The target is a TPR domain-containing protein from *Trichomonas vaginalis*. TPR repeats are pairs of packed helices that often serve as docking surfaces for other proteins.

Target sequence: MLLSDNIELCEKAIQIGFSSSFTSLSSSLQYVLIRLLCKANRLIDALQCIKMLLHKRPQYAEVWFTLGLIYTFGAQYDEALHAFQKSILFKPNLIEAWANIGTIFELKPEKGDAMQLYKKAMDVTKAQVYFRQKLELLESSIESKPVFVELNDTDYFITPGKEQEIEYLKKVPVIPQNLLTLI

The binder is a minibinder of 67 residues. Its third helix, running from about residue 50 almost to the end of the chain, is where all the mutations below fall.

Starting design: MIEEFFEELMRRKRQYRAGEISKEEYAQFLDDLGDEVKDAEFDPEDSDKVEPLRRKILFYKILAIFS

Predicted starting complex, target first:
């Protein structure tokens, strides 16, 4: 039931976005479409929409966060760090962005840097419990594998779409790799 | 070549921590250094050091901006 509802909502959002120009949609609807595309594992289409939205609204912290998550799927951690840094620049209290930055430093075994980051995150976000628990784990002998977190502002679950149905999406410019690193 | 970037990064970090340059000067330096690393051509034997360098630059930028 929830899966089929999410698929139908995804299909409707895609139809709305591409039956009218994506750029003519409100920024909030553009963001919802981006999140739906990510949940459907249509990451190239999501990147294209992210490029267009960030060109129009470069201070949209949640879109930068979503871009960072996309990069983590391919283990492109340097690009992910840049995107998450933009996210906290524009929304410093976005706990999930700080958490994911810390996770990257844990995975690149820069434990000291991760600990400094979590201390800064506590100071900036006032999210004492979450980041204190991360610090306690890092100070312990207990090995744990950190995981990336998603924003809890949408809850769309989407199955992969049919590739041929995205032919319209191929007409919209794909974000060049070098453009994604400029901002 | 890449060692020169690490040395400059550490030198500016020490200057900032000593109060010899402002937060704004330091943040601008980190932006400029990041751009230089992005545009630089590194020898293949240094390729494994480029990502750690970029991460460290960004790490110090985050700390400086939110200091």
């Amino acid at each position: 039931m929830l899966l089929s509802d999410n698929i139908e909502l995804c299909e409707k959002a895609i139809q709305i976005g591409f039956s009218s120009s994506f750029t003519s949609l409100s920024s909030s609807l553009q963001y919802v479409l981006i999140r739906l595309l990510c949940k459907a594992n249509r990451l190239i289409d999501a990147l294209q929409c992210i490029k267009m939205l960030l060109h129009k609204r470069p201070q949209y912290a949640e879109v930068w966060f979503t871009l960072g998550l996309i990069y983590t799927f391919g283990a492109q951690y340097d690009e992910a760090l840049h995107a998450f840094q933009k996210s906290i620049l524009f929304k410093p209290n976005l706990i999930e962005a700080w958490a994911n930055i810390g996770t990257i430093f844990e995975l690149k075994p820069e434990k000291g840097d991760a600990m400094q980051l979590y201390k800064k995150a506590m100071d900036v976000t006032k999210a004492q419990v979450y980041f204190r628990q991360k610090l306690e784990l890092l100070e312990s002998s207990i090995e744990s594998k950190p995981v990336f977190v998603e924003l809890n502002d949408t809850d769309y679950f989407i199955t992969p779409g049919k590739e041929q149905e995205i032919e319209y999406l191929k007409k919209v410019p794909v974000i060049p790799q070098n453009l994604l690193t400029l901002i | 070549m890449i060692e020169e970037f690490f040395e400059e990064l550490m030198r500016r970090k020490r200057q900032y921590r000593a109060g010899e340059i402002s937060k704004e000067e330091y943040a601008q330096f980190l932006d400029d250094l990041g751009d230089e690393v992005k545009d630089a051509e590194f020898d293949p034997e240094d390729s494994d050091k480029v990502e750690p360098l970029r991460r460290k630059i960004l790490f110090y930028k985050i700390l400086a901006i939110f200091s």

How this design sat on the target was unclear: the model gave no pose that could be trusted, so its contacts could not be read. Structures and binding outcomes alike were computed here, never measured, and whether any of these designs really binds is unknown. Each mutant was compared with the parent, meaning the best design so far.

## Mutant 1: E51Q

E51 sat near the beginning of the binder's third helix. With no reliable starting pose, its contacts were unknown. The mutation to glutamine kept a similar size but removed the negative charge.

Predicted affinity rose, and E51Q became the parent. In the new model, Q51 lay against target D78. Losing a negative charge beside an acidic residue probably eased repulsion.

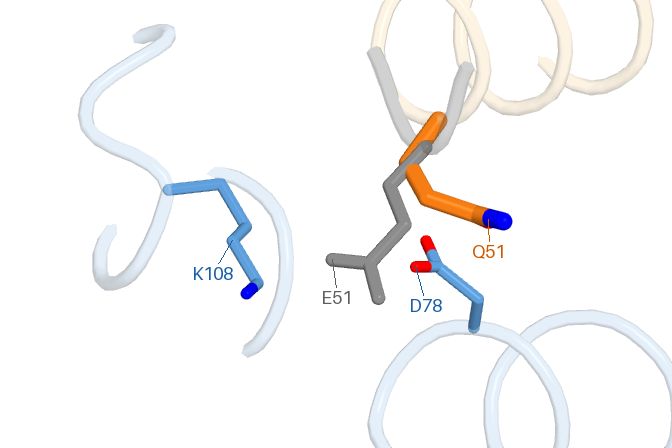
Close-up of E51Q, with the old side chain in gray, the new one in orange, and target residues D78 and K108 in blue. Here and below, any dashes link polar atoms that lie close in one sampled model; only those that persist from model to model count as bonds in the text.

## Mutant 2: R55K

One helical turn further on, R55 formed salt bridges with target D78 and E110 and rested against L81 and K108, although its positive charge was also close to that of K108. Lysine kept the charge on a different side chain.

Computed binding went down sharply, so the parent stayed E51Q. The model no longer offered a dependable pose, leaving no contacts to explain the drop. Positive charge alone was evidently not enough to preserve the prediction.

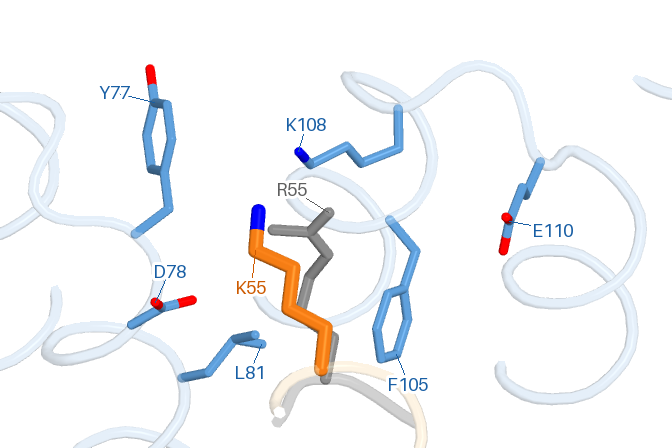
Close-up of R55K with target residues Y77, D78, L81, F105, K108 and E110.

## Mutant 3: L63M

Towards the end of the helix, L63 lay against target K120. Methionine is also nonpolar, but longer and more flexible.

The modelled interaction got stronger, and L63M was carried forward alongside E51Q. M63 touched L117 as well as K120, and binder K61 now rested on Q85, while binder F59 lost its contact with L117. The longer side chain's added nonpolar contact with L117 may account for the gain.

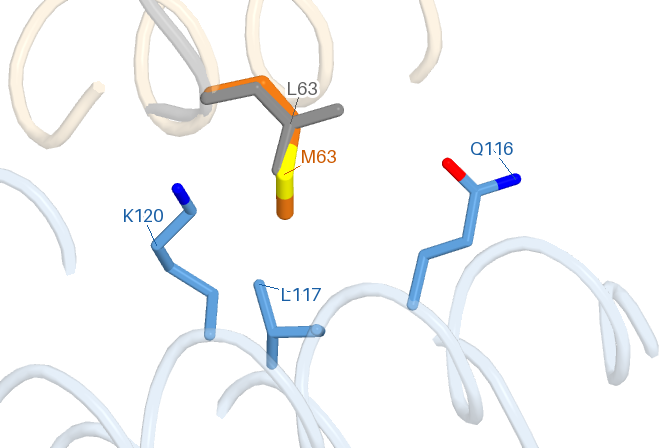
Close-up of L63M with target residues Q116, L117 and K120.

## Mutant 4: F59Y

F59, in the middle of the helix, was set against target F105, D113 and Q116. Tyrosine kept the aromatic ring and added a hydroxyl group.

Predicted affinity was essentially unchanged, and the parent was kept. Y59 held all three contacts and added L117, while binder R55 also came to touch F105. Keeping the ring probably mattered more than adding the hydroxyl.

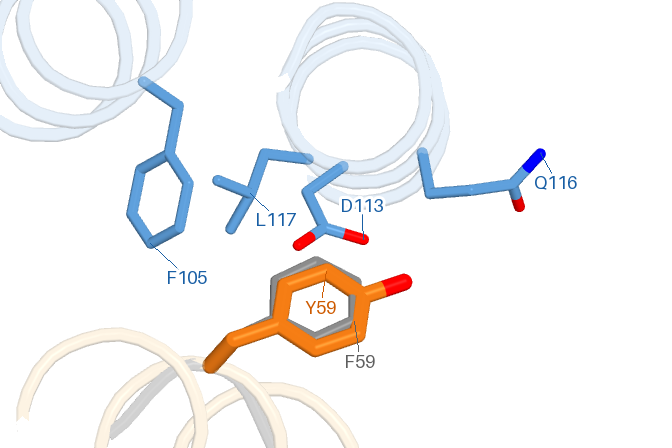
Close-up of F59Y with target residues F105, D113, Q116 and L117.

## Mutant 5: F59N

The same phenylalanine, with the same neighbors F105, D113 and Q116, was next changed to asparagine, which is small and polar.

This mutation was expected to reduce affinity severely, and the parent did not change. No trustworthy pose remained, so the new contacts are unknown. Asparagine has no aromatic ring to set against F105, which is a likely reason for the loss.

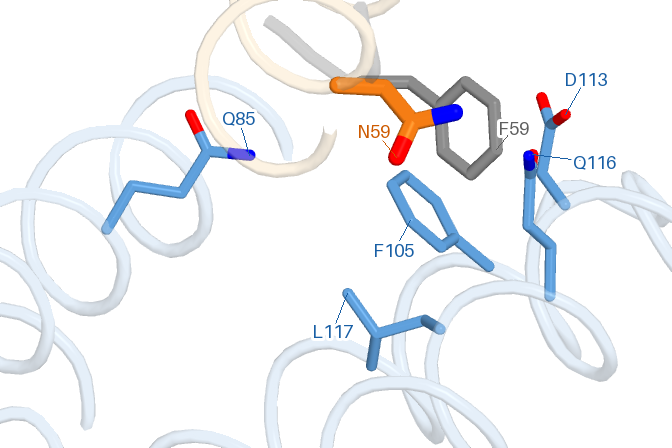
Close-up of F59N with target residues Q85, F105, D113, Q116 and L117.

## Mutant 6: R55Q

R55 still paired with target D78 and E110, rested on L81 and K108, and placed its charge near that of K108. Glutamine is polar but neutral.

Predicted affinity fell, though less drastically than with lysine here, and the parent stayed in place. Q55 made a hydrogen bond to D78 and kept its contact with L81, but both salt bridges were gone. The neutral side chain probably gained too little to make up for them. Binder K56 also moved close to the like-charged K108.

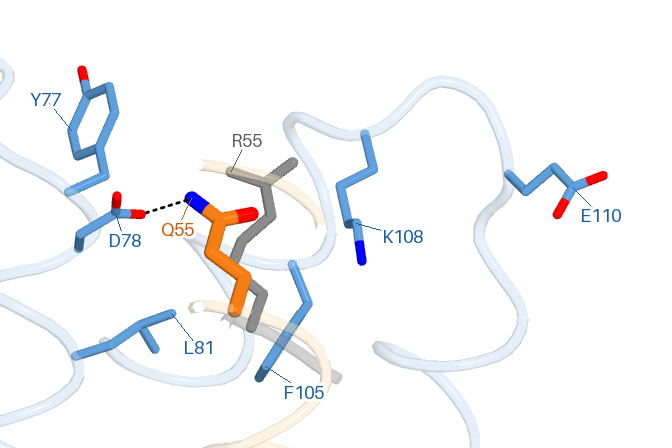
Close-up of R55Q with target residues Y77, D78, L81, F105, K108 and E110.

## Mutant 7: R55I

At the same position, with the same salt bridges to D78 and E110 at stake, arginine was replaced by isoleucine, which is nonpolar and uncharged.

Computed binding went up, and R55I joined E51Q and L63M in the parent. I55 settled against Y77, D78, L81 and F105. A nonpolar side chain probably suits the greasy and aromatic parts of this patch, enough to offset the lost salt bridges. The gain came even though binder I62 lost its contact with L117 and binder K56 now sat near K108.

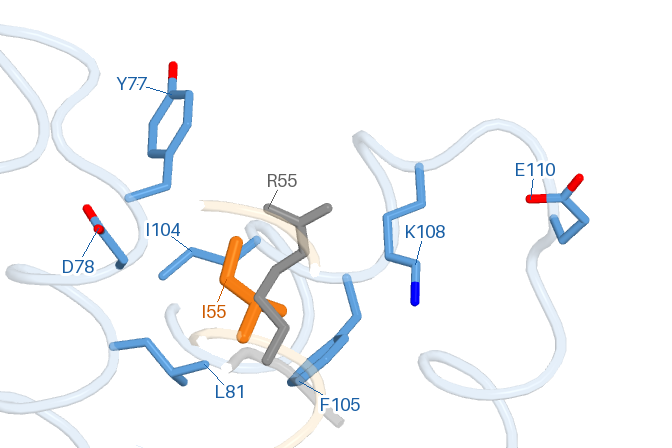
Close-up of R55I with target residues Y77, D78, L81, I104, F105, K108 and E110.

## Mutant 8: F59L

In the new parent, F59 still lay against target F105, D113 and Q116. Leucine stayed nonpolar but gave up the ring.

The modelled interaction got much weaker, and the parent held. L59 touched all three residues and L117 too, so its own contacts do not explain the drop; the missing aromaticity may. Changes elsewhere were mixed: binder L58 gained Q85 and F105, and I55 exchanged Y77 for K108, but Q51 left D78 and R54 lost its salt bridge with E79.

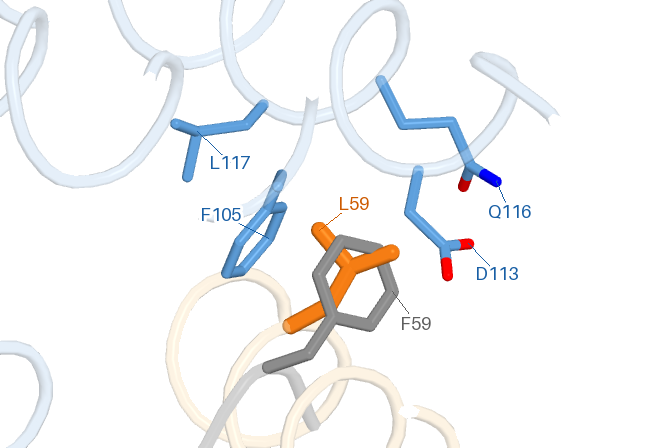
Close-up of F59L with target residues F105, D113, Q116 and L117.

## Mutant 9: L58T

L58, next to F59, rested against target L81 and H82. Threonine is smaller and carries a hydroxyl group.

Predicted affinity was lower, so the parent was retained. T58 still met L81 but exchanged H82 for Q85. A smaller, more polar side chain probably offers L81 less nonpolar contact. Elsewhere, binder Q51 gained a hydrogen bond to K108, and I55 exchanged Y77 for K108.

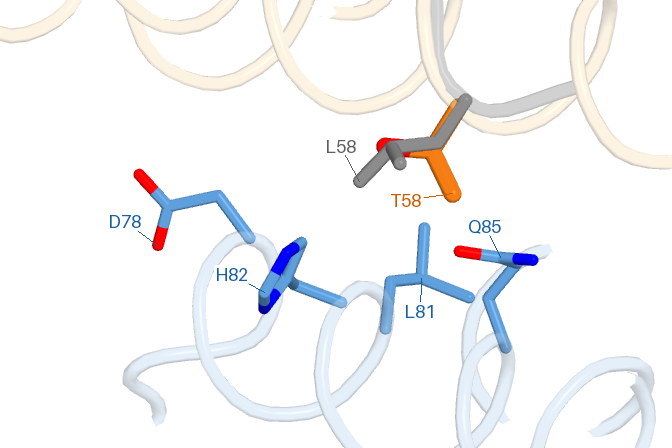
Close-up of L58T with target residues D78, L81, H82 and Q85.

## Mutant 10: K61L

K61 both hydrogen-bonded to target Q85 and lay against it. Leucine is nonpolar and has no charge.

Computed binding dropped steeply, and the parent went on unaltered. The model lost any pose worth reading, so the new contacts are unknown. Leucine's side chain cannot hydrogen-bond to polar Q85, which may be part of the reason.

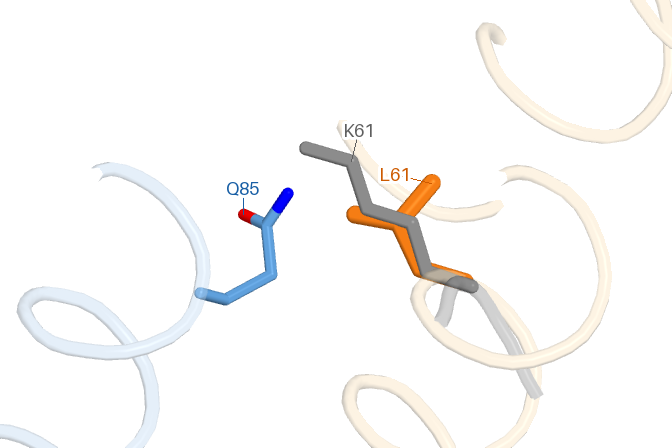
Close-up of K61L, laid onto the earlier design's pose, with target residue Q85.

## Mutant 11: I65T

I65, close to the end of the helix, made only marginal contact with target Q85 and L89. Threonine is similar in size but more polar.

Predicted affinity held level, and the parent was kept. T65 had only a slight contact with L89, which fits a position at the edge of the interface. Binder K61 also lost its hydrogen bond to Q85 at no clear cost, a warning against crediting that bond with too much.

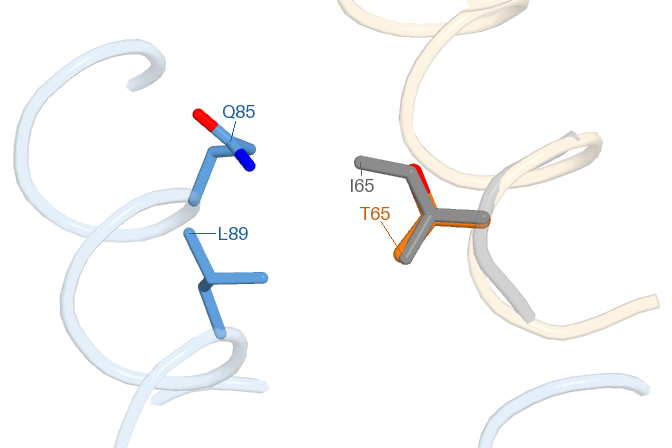
Close-up of I65T with target residues Q85 and L89.

## Mutant 12: K61Q

In the parent, K61 had its hydrogen bond to target Q85 and rested on the same residue. Glutamine is polar but shorter and neutral.

The mutation was expected to reduce affinity greatly, and the parent remained. Q61 held no lasting contact with the target. Being polar was not enough here; the shorter, uncharged side chain may simply have failed to engage Q85.

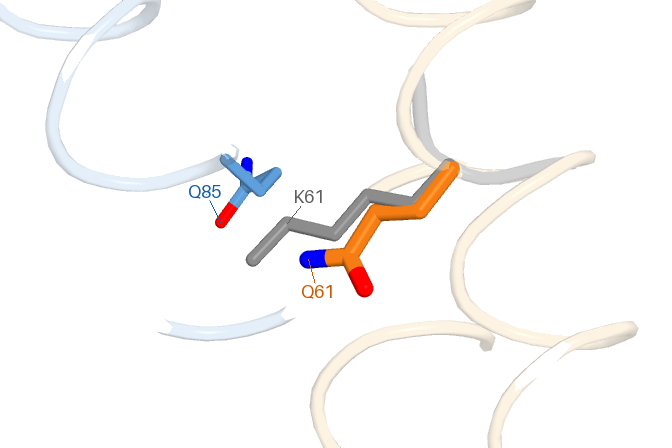
Close-up of K61Q with target residue Q85.

## Mutant 13: I62V

I62 sat among target Q85, I88, W98 and I101, a largely nonpolar group. Valine has the same character but is slightly smaller.

Predicted affinity fell heavily, leaving the parent as it was. V62 kept Q85 and W98 but lost I88 and I101. The smaller side chain probably filled this nonpolar site less well.

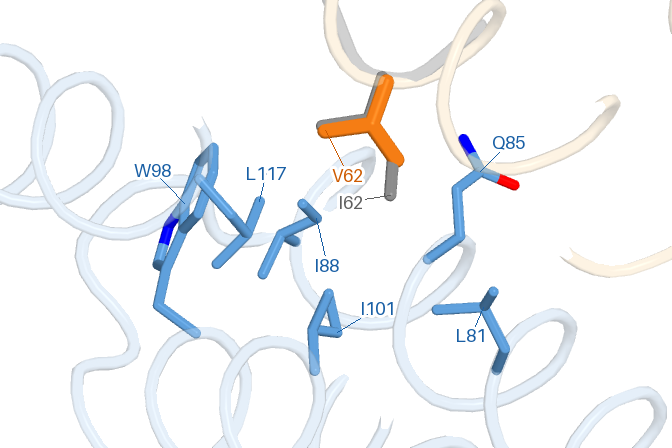
Close-up of I62V with target residues L81, Q85, I88, W98, I101 and L117.

## Mutant 14: I62L

The same isoleucine, touching Q85, I88, W98 and I101, was then changed to leucine, its equal in size but different in shape.

The modelled interaction again became far weaker, and the parent stood. L62 kept all four contacts and added L117, so its own contacts do not explain the result. Nearby, binder K61 lost its contacts with Q85, while L58 gained contact with Q85, including a hydrogen bond from its backbone. A poorer fit of leucine's shape is possible, but unproven.

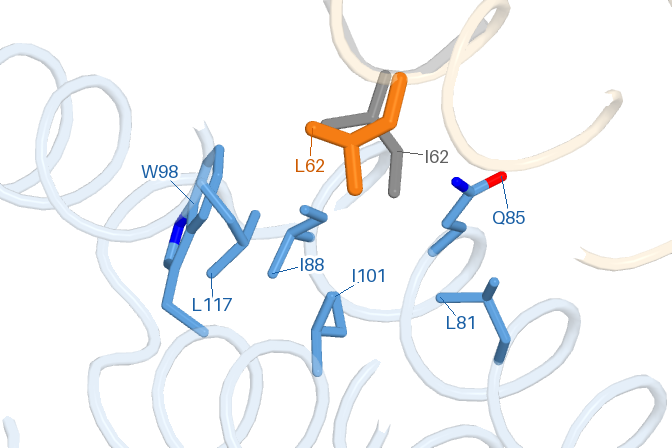
Close-up of I62L with target residues L81, Q85, I88, W98, I101 and L117.

## Mutant 15: K61Y

K61, hydrogen-bonded to target Q85 and resting on it, was changed to tyrosine, which is bulky, aromatic and neutral.

Computed binding went down by a wide margin, and the parent was unchanged. Y61 still lay against Q85 but without the hydrogen bond, and binder I62 lost I88. The bulky ring may have disturbed its neighbor.

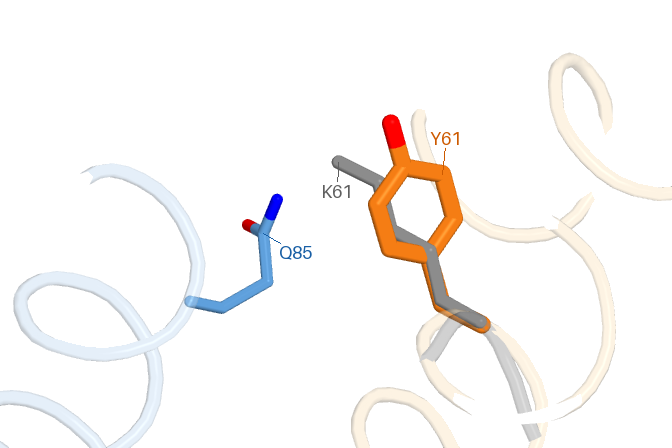
Close-up of K61Y with target residue Q85.

## Mutant 16: F66Y

F66, second to last in the chain, lay against target I88, P92, W98, K120 and V124, and its backbone hydrogen-bonded to K120. Tyrosine added a hydroxyl group to the ring.

Predicted affinity was lower, and the parent was not replaced. Y66 kept every contact, and its side chain gained hydrogen bonds to the backbone of I88 and L89. The contacts therefore do not explain the loss; a polar group in mostly nonpolar surroundings may carry a cost.

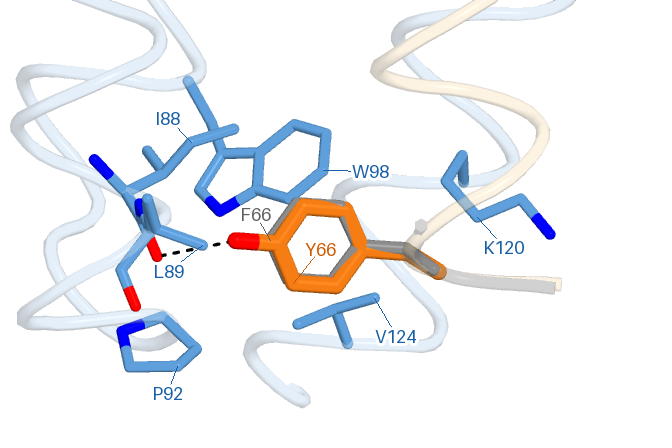
Close-up of F66Y with target residues I88, L89, P92, W98, K120 and V124.

## The final design

The overall best was the design carrying E51Q, L63M and R55I. Its predicted affinity was far higher than the starting design's, and its modelled pose was one the model held with confidence.

Final design: MIEEFFEELMRRKRQYRAGEISKEEYAQFLDDLGDEVKDAEFDPEDSDKVQPLRIKILFYKIMAIFS

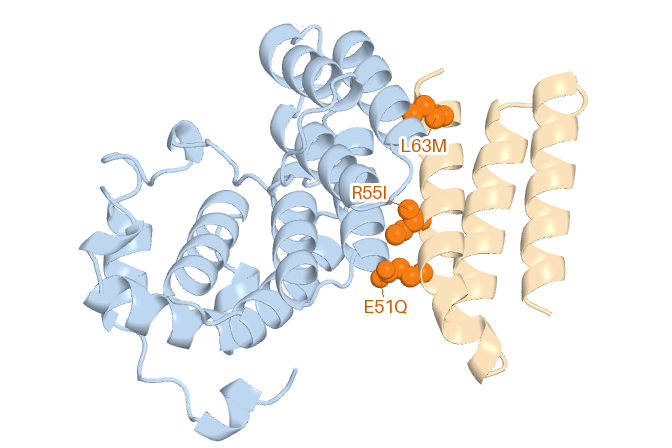
The whole final complex, with the target in pale blue, the binder in pale orange, and the side chains that differ from the start as orange spheres.

## What this target wants from a binder

The predictions favor a helix that sets nonpolar side chains against the target's greasy patches and places polar or charged ones around them. Position 59 appeared to need an aromatic ring facing F105: tyrosine matched phenylalanine, while leucine and asparagine did badly. Position 62 favored isoleucine among Q85, I88, W98 and I101; even valine and leucine were costly. Position 66 favored phenylalanine over tyrosine, and position 58 favored leucine over threonine.

At position 55, isoleucine beat arginine beside Y77, L81 and F105, while lysine and glutamine were worse than arginine. At 63, methionine beat leucine near L117 and K120. At 51, neutral glutamine was preferred to glutamate near D78. Lysine at 61 outdid leucine, glutamine and tyrosine, though its hydrogen bond to Q85 cannot be the whole reason. Position 65 tolerated threonine.

The final model also paired binder K38 with E79, R54 with D78 and E79, and K56 with D113. These charges suit the target's acidic residues, but no mutation tested them. What the predictions advise against is a negative charge near D78, the loss of the ring at 59, and even conservative changes at 62. They also show that keeping or adding contacts does not guarantee a better predicted result.